Student: The site on this target, a DUF4248 domain-containing protein from Bacteroides, features a tryptophan on a helix. How does the starting nanobody meet it?

Target: MHQTLTPRSYGVKELASIYFPNIAPASASIRLKRWIRTTPALLTALAETNYRLSSRILTPRQVEIICTEFGQP

Nanobody: QVQLQESGGGLVQAGGSLRLSCAASGNSVSNYIMGWYRQAPGKEREFVASILRSGYLVYADSVKGRFTISRDNAKNTVYLQMNSLKPEDTAVYYCAVDDLRGIPKGPRYTYWGQGTQVTVSS

The two are predicted to dock like this:
Amino acid sequence: MHQTLTPRSYGVKELASIYFPNIAPASASIRLKRWIRTTPALLTALAETNYRLSSRILTPRQVEIICTEFGQP
Amino acid sequence: QVQLQESGGGLVQAGGSLRLSCAASGNSVSNYIMGWYRQAPGKEREFVASILRSGYLVYADSVKGRFTISRDNAKNTVYLQMNSLKPEDTAVYYCAVDDLRGIPKGPRYTYWGQGTQVTVSS
């Protein structure tokens, strides 16, 4: 059963834990950031919304971009 | 299991224009992040332009305003229109696709074309 994400702001750790529910939240956050960092098109698109790899909170727009490219968890 | 075929490279004078094509076989190009990369001799491959799955267009700073990426879903083809070419644009241009659809649960797949040479003479 797939869960459609509510269009809202998320913490990076919060969103990462939804994508990677079987690992610790800090590890999930590192993995999500790695996937963003290693995808230049995605990182560039997020950077245009003022996203930084140091960001702890994602705006609803940033969440939408990520979830569109990765798919719903 | 995606195959990519670039075409449209060649020799052009500085200030000229060239249009690259990347024909994809298999799945629709709209299912992937589609992009162009380039590699000049002795340099690392660098990002040029991409279309995200959402349709969002992104460009490297060095090509903004000169290059335009576009997608034709009916032909399953991605294009790079290159205007106002400079000798610094000389490189092998590669089409690439990223399939991120399985990223939360499975391996990431990136597929590359063979490349097409672009040479810009001064």

Tutor: Numbering each chain sequentially, that is the target's W35, touched by I103 and R108 of the binder's CDR3 loop. CDR2 lies along the target's A41, A45 and E69. None of these binders has been made or tested, so structures and outcomes alike are predictions.

Student: Is the binder swap P104M predicted to bind more tightly or more loosely?

Tutor: More tightly. In CDR3, proline touches only the target's Y19, while the longer, flexible methionine also reaches P73. Binder I103 gains target F20, and binder L100 gains T39. Broader nonpolar contact probably helps. This design becomes the baseline.

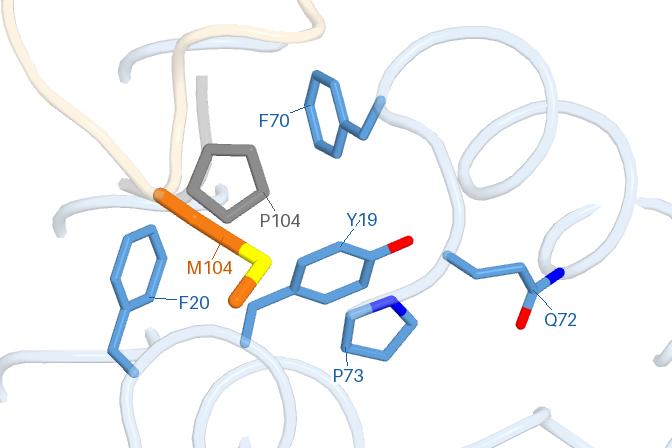
P104M beside target Y19, F20 and P73, with the old side chain gray, the new one orange and target residues blue. Dashes in these pictures mark polar contacts in a single prediction; some don't hold up in repeat predictions, and the text doesn't count them.

Student: After I33W/R53H/L100M, is the binder expected to attach better?

Tutor: No, far less well. In CDR1, W33 adds target T39 and a hydrogen bond to E69. But in CDR2, histidine loses arginine's hydrogen bonds to the target backbone at T68 and E69, and in CDR3, methionine gives up T39 and E69. The losses seem to outweigh the gains, though no single swap can be blamed.

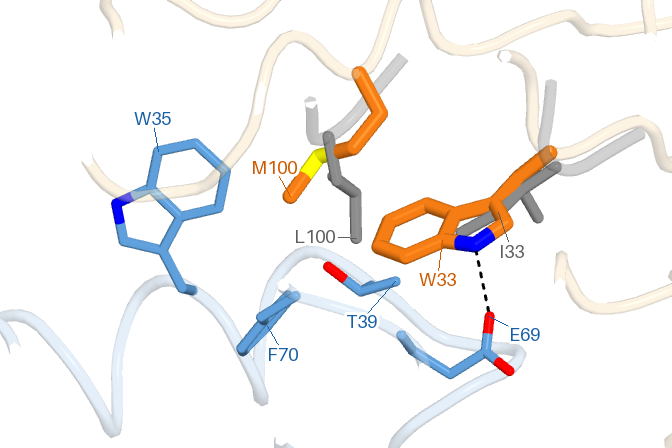
L100M and I33W near target W35, T39, E69 and F70, with the old binder laid onto the new pose.

Student: Is D99N worth synthesizing for tighter binding?

Tutor: No, it is predicted to bind worse. Neither side chain at this CDR3 position steadily touches the target, although neighboring L100 loses target E69. The aspartate may help shape the loop; the contacts don't settle it.

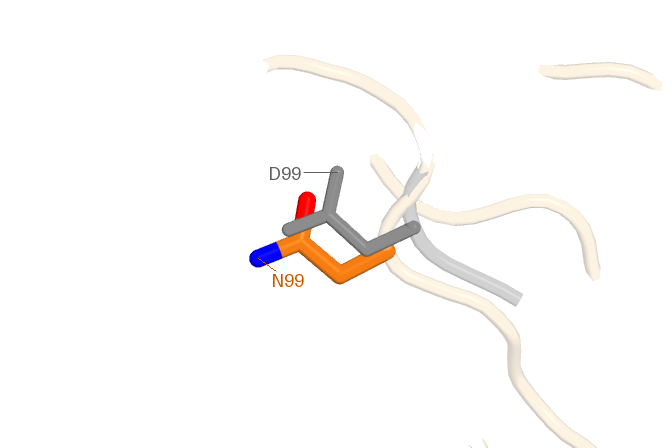
D99N, with no target residue close enough to draw.

Student: Is L100F tolerated without loss of predicted affinity?

Tutor: No, affinity falls. Leucine fits among the target's W35, T39, E69 and F70, whereas phenylalanine keeps only T39 and F70. A rigid ring may be too bulky here.

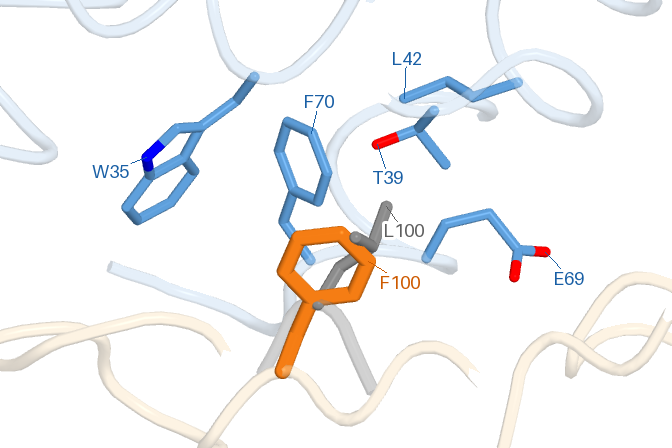
L100F among target W35, T39, E69 and F70.

Student: Would S50M/Y56Q/R108S be expected to bind less well than the baseline?

Tutor: Yes, far less well, and no reliable binding arrangement emerges. In the baseline's CDR2, S50 touches target A41, and Y56 rests on A45 and hydrogen-bonds to E48. R108 lies against W35 and hydrogen-bonds to T38 and T39. Serine is probably too short to replace it, but all three changed together.

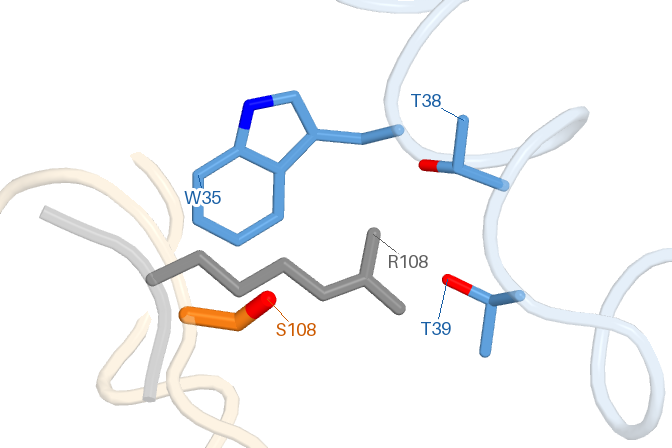
R108S near target W35, T38 and T39, with the variant laid onto the earlier design's pose.

Student: Does L52F tighten or loosen the predicted binding?

Tutor: It loosens it. This CDR2 leucine touches the target's A41 and E69, and phenylalanine adds L42 and A45. Yet binder S50 and V58 both lose A41, so the ring may wedge its neighbors away.

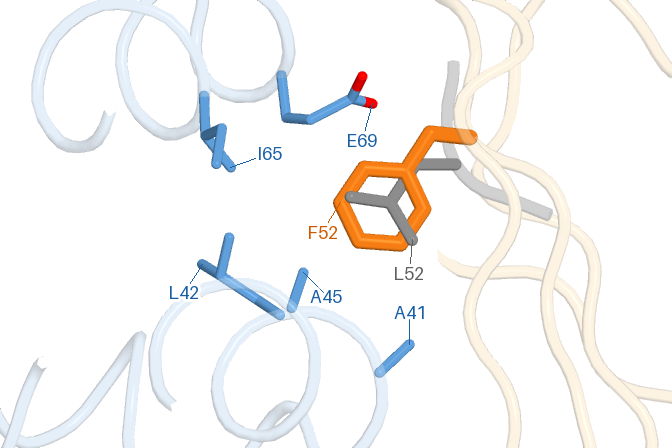
L52F beside target A41, L42, A45 and E69.

Student: Does the modelled binder attach better after I103P/M104F/R108G?

Tutor: No, less well. I103 lies among the target's aromatic Y19, F20, W35 and F70, M104 reaches Y19 and P73, and R108 holds T38 and T39. None of their replacements makes steady contact, and binder L100 loses W35. Much of CDR3 seems to let go.

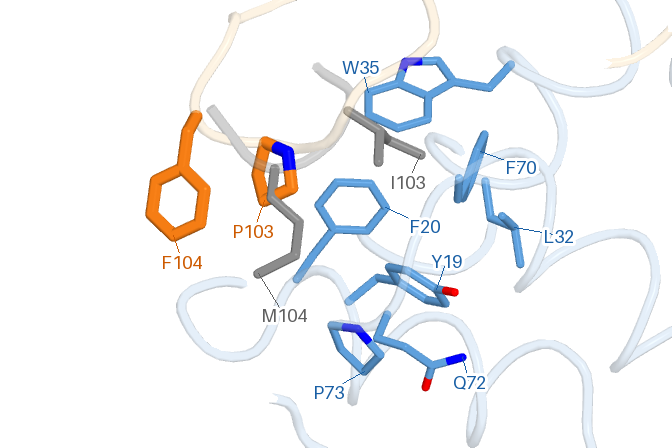
I103P and M104F near target Y19, F20, W35, F70 and P73.

Student: Would Y56Q/V58F/D99I be worth making?

Tutor: No, predicted binding is far worse, with no dependable placement on the target. In CDR2, V58 sits against the target's A41, T44 and A45, where a ring might not fit. The design also removes the tyrosine that bonds to E48 and the loop's aspartate, so the cause is unresolved.

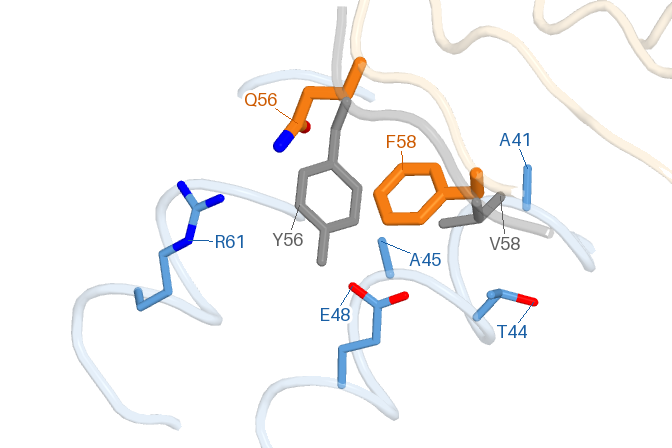
V58F and Y56Q near target A41, T44, A45, E48 and R61.

Student: Does predicted affinity survive Y56F/D99E?

Tutor: No, it drops sharply. Phenylalanine still touches target A45 but lacks the hydroxyl that bonds to E48. Glutamate at 99, like aspartate, makes no steady contact. Losing a polar partner or disturbing CDR3 could each contribute.

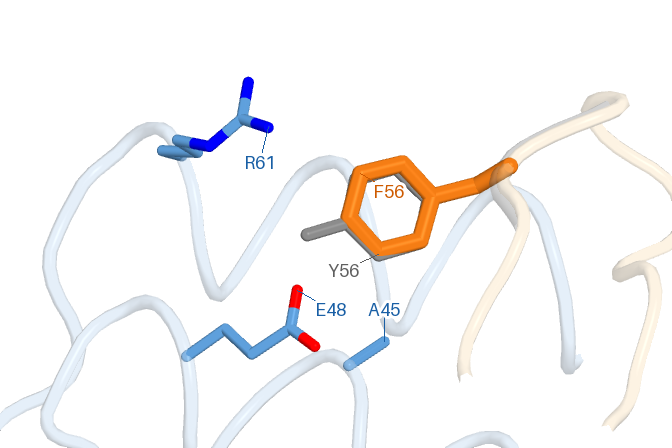
Y56F beside target A45, E48 and R61.

Student: Would L52K/I103L/M104Y weaken binding in the prediction?

Tutor: Yes, greatly, and the complex is too uncertain to read new contacts from. Lysine brings a charge where leucine meets target A41 and E69, while the other swaps reshape the side chains facing the target's aromatic cluster. Any of them could be responsible.

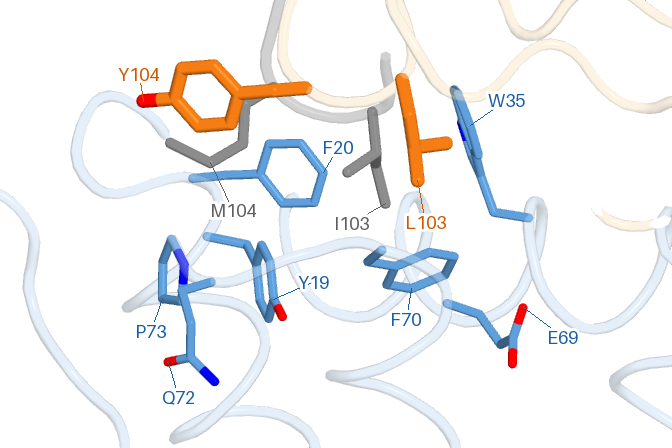
M104Y and I103L near target Y19, F20, W35, F70 and P73, with the variant laid onto the earlier design's pose.

Student: Is I33T/L52Y expected to hold more tightly or more loosely?

Tutor: Far more loosely, without a trustworthy structure for the complex. Both original side chains lie against target E69. Threonine offers less nonpolar surface, and tyrosine may crowd its neighbors as phenylalanine seems to at 52.

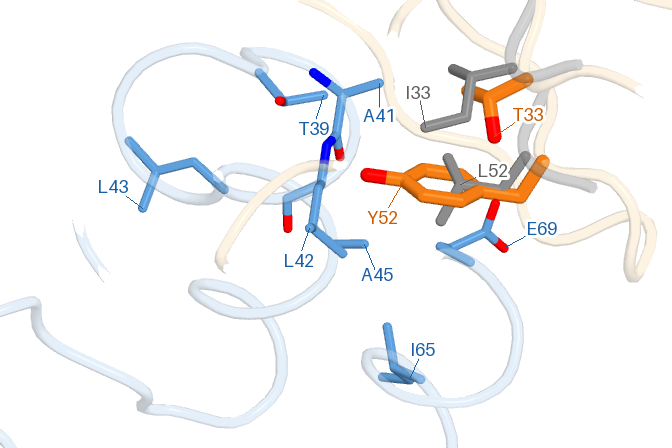
L52Y and I33T near target T39, A41, A45 and E69, with the variant laid onto the earlier design's pose.

Student: Does R53E/L100V improve the predicted attachment?

Tutor: No, it is far poorer, and the binder finds no convincing position. Glutamate replaces the arginine that bonds to the target backbone at T68 and E69, and E69's negative charge may repel it. Valine also shortens the side chain facing W35 and F70. This design can't separate the two effects.

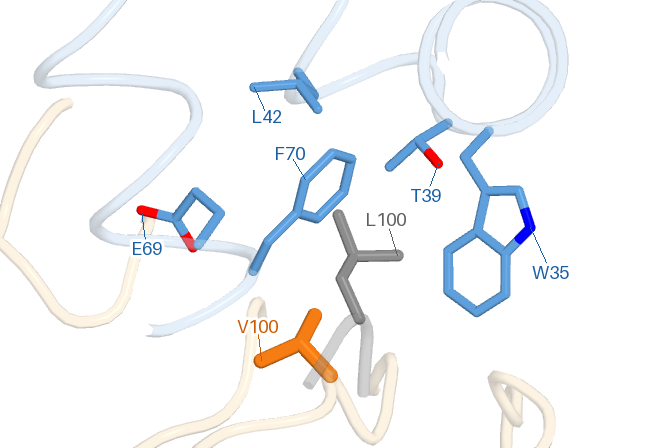
L100V near target W35, T39, E69 and F70, with the variant laid onto the earlier design's pose.

Student: Is I103Q a candidate for synthesis?

Tutor: No, it is expected to bind worse. Glutamine keeps target W35 but loses Y19, F20 and F70. A polar amide is probably a poor match for that cluster of rings.

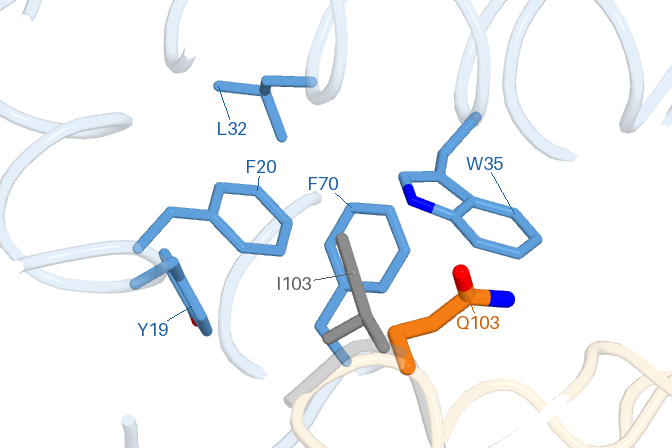
I103Q among target Y19, F20, W35 and F70.

Student: Is I33H/V58F/R108N tolerated, by prediction?

Tutor: No, much affinity is lost and no clear binding mode remains. The swaps alter the side chains facing target E69, A41 and T38 all at once. Asparagine probably lacks arginine's reach, but its share of the loss is unknown.

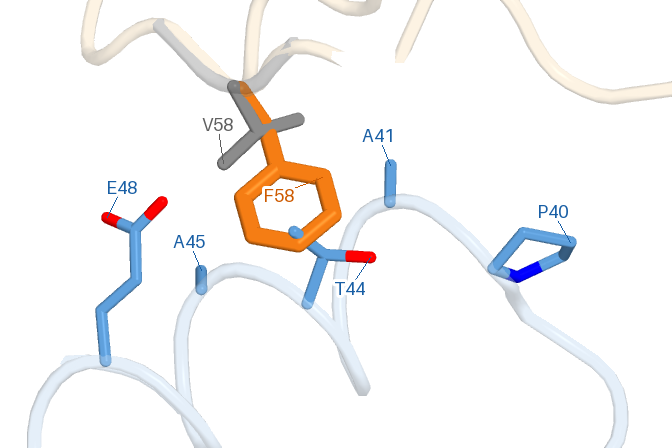
V58F near target A41, T44 and A45, with the variant laid onto the earlier design's pose.

Student: Would I103M bind less well in the model?

Tutor: Yes, less well. Methionine is nonpolar, yet like glutamine it keeps only target W35. That suggests isoleucine's branched shape matters as well as its greasiness.

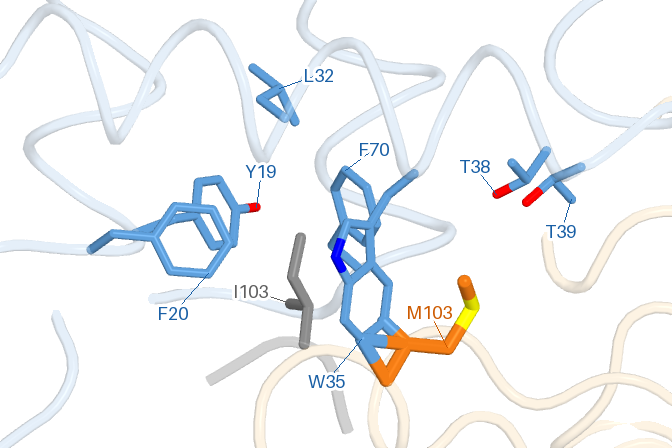
I103M among target Y19, F20, W35 and F70.

Student: Is predicted binding tighter or looser with R53L/L100V?

Tutor: Tighter, and this becomes the baseline. Leucine loses arginine's bonds to the target backbone but still lies against E69 and bonds to it through its own backbone. Valine keeps only F70. Meanwhile binder R101 gains F70 and hydrogen bonds to the backbone of T68 and E69, apparently taking over R53's role. Since L100V also appears with R53E, glutamate looks like the liability in that earlier pair.

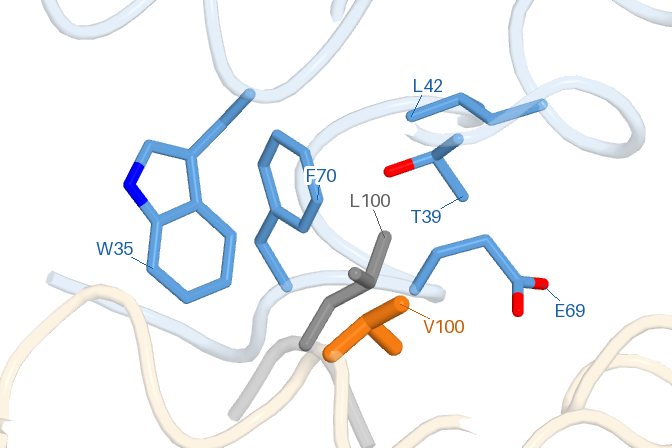
L100V among target W35, T39, E69 and F70.

Student: After Y56E/K105N/P107L, should the binder attach better?

Tutor: Yes, it is predicted to, and all three swaps enter the baseline. Glutamate trades tyrosine's contacts with target A45 and E48 for a salt bridge to R61. In CDR3, position 105 stays clear of the target, L107 only grazes W35, and V100 gains W35. Binder S54 loses a hydrogen bond to E69. The charge pair is a plausible cause, but no design isolates it.

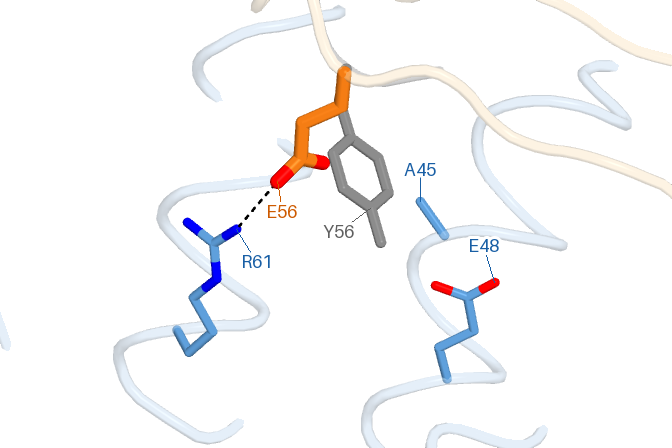
Y56E beside target A45, E48 and R61.

Student: Is L53N/R101K/M104H worth synthesizing?

Tutor: No, predicted binding is worse. Asparagine adds a hydrogen bond to target E69, and lysine touches F70 as arginine does. Histidine bonds to Y19's backbone but gives up methionine's nonpolar contacts with H2, Y19 and P73. The added polar bonds may not repay that loss.

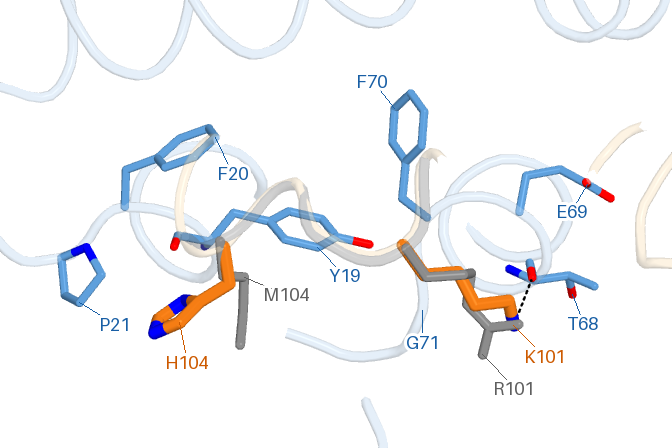
M104H and R101K near target Y19, F20, E69 and F70.

Student: Which design is best overall?

Tutor: The one carrying R53L/Y56E/L100V/P104M/K105N/P107L. It is predicted to bind far better than the start, with a confidently modelled interface.

Final nanobody: QVQLQESGGGLVQAGGSLRLSCAASGNSVSNYIMGWYRQAPGKEREFVASILLSGELVYADSVKGRFTISRDNAKNTVYLQMNSLKPEDTAVYYCAVDDVRGIMNGLRYTYWGQGTQVTVSS

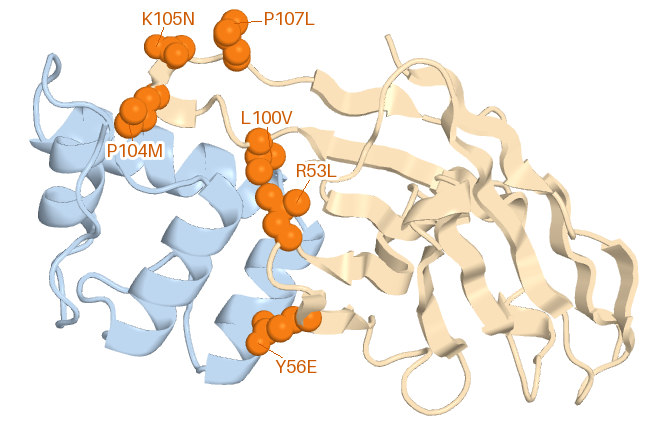
The whole final complex, with the target pale blue, the binder pale orange and side chains that differ from the start as orange spheres.

Student: What does this target want from a binder?

Tutor: The predictions favor nonpolar CDR3 side chains shaped to the target's Y19, F20, W35 and F70: isoleucine at 103, methionine at 104 reaching toward P73, and compact valine or leucine at 100. They retain R101 against F70 and R108 bonding to T38 and T39, although neither arginine is swapped alone.

In CDR2, they favor leucine at 52 against target A41 and E69, leucine at 53 with the backbones of 53 and 54 bonding to E69, valine at 58, and glutamate at 56 opposite R61. The binder's framework adds Y37 and F47 against target P40, and K64 in a salt bridge with E48.

They disfavor phenylalanine at 52 or 100, unbranched replacements at 103, and probably a negative charge at 53. They also favor keeping D99, even though it makes no steady contact with the target.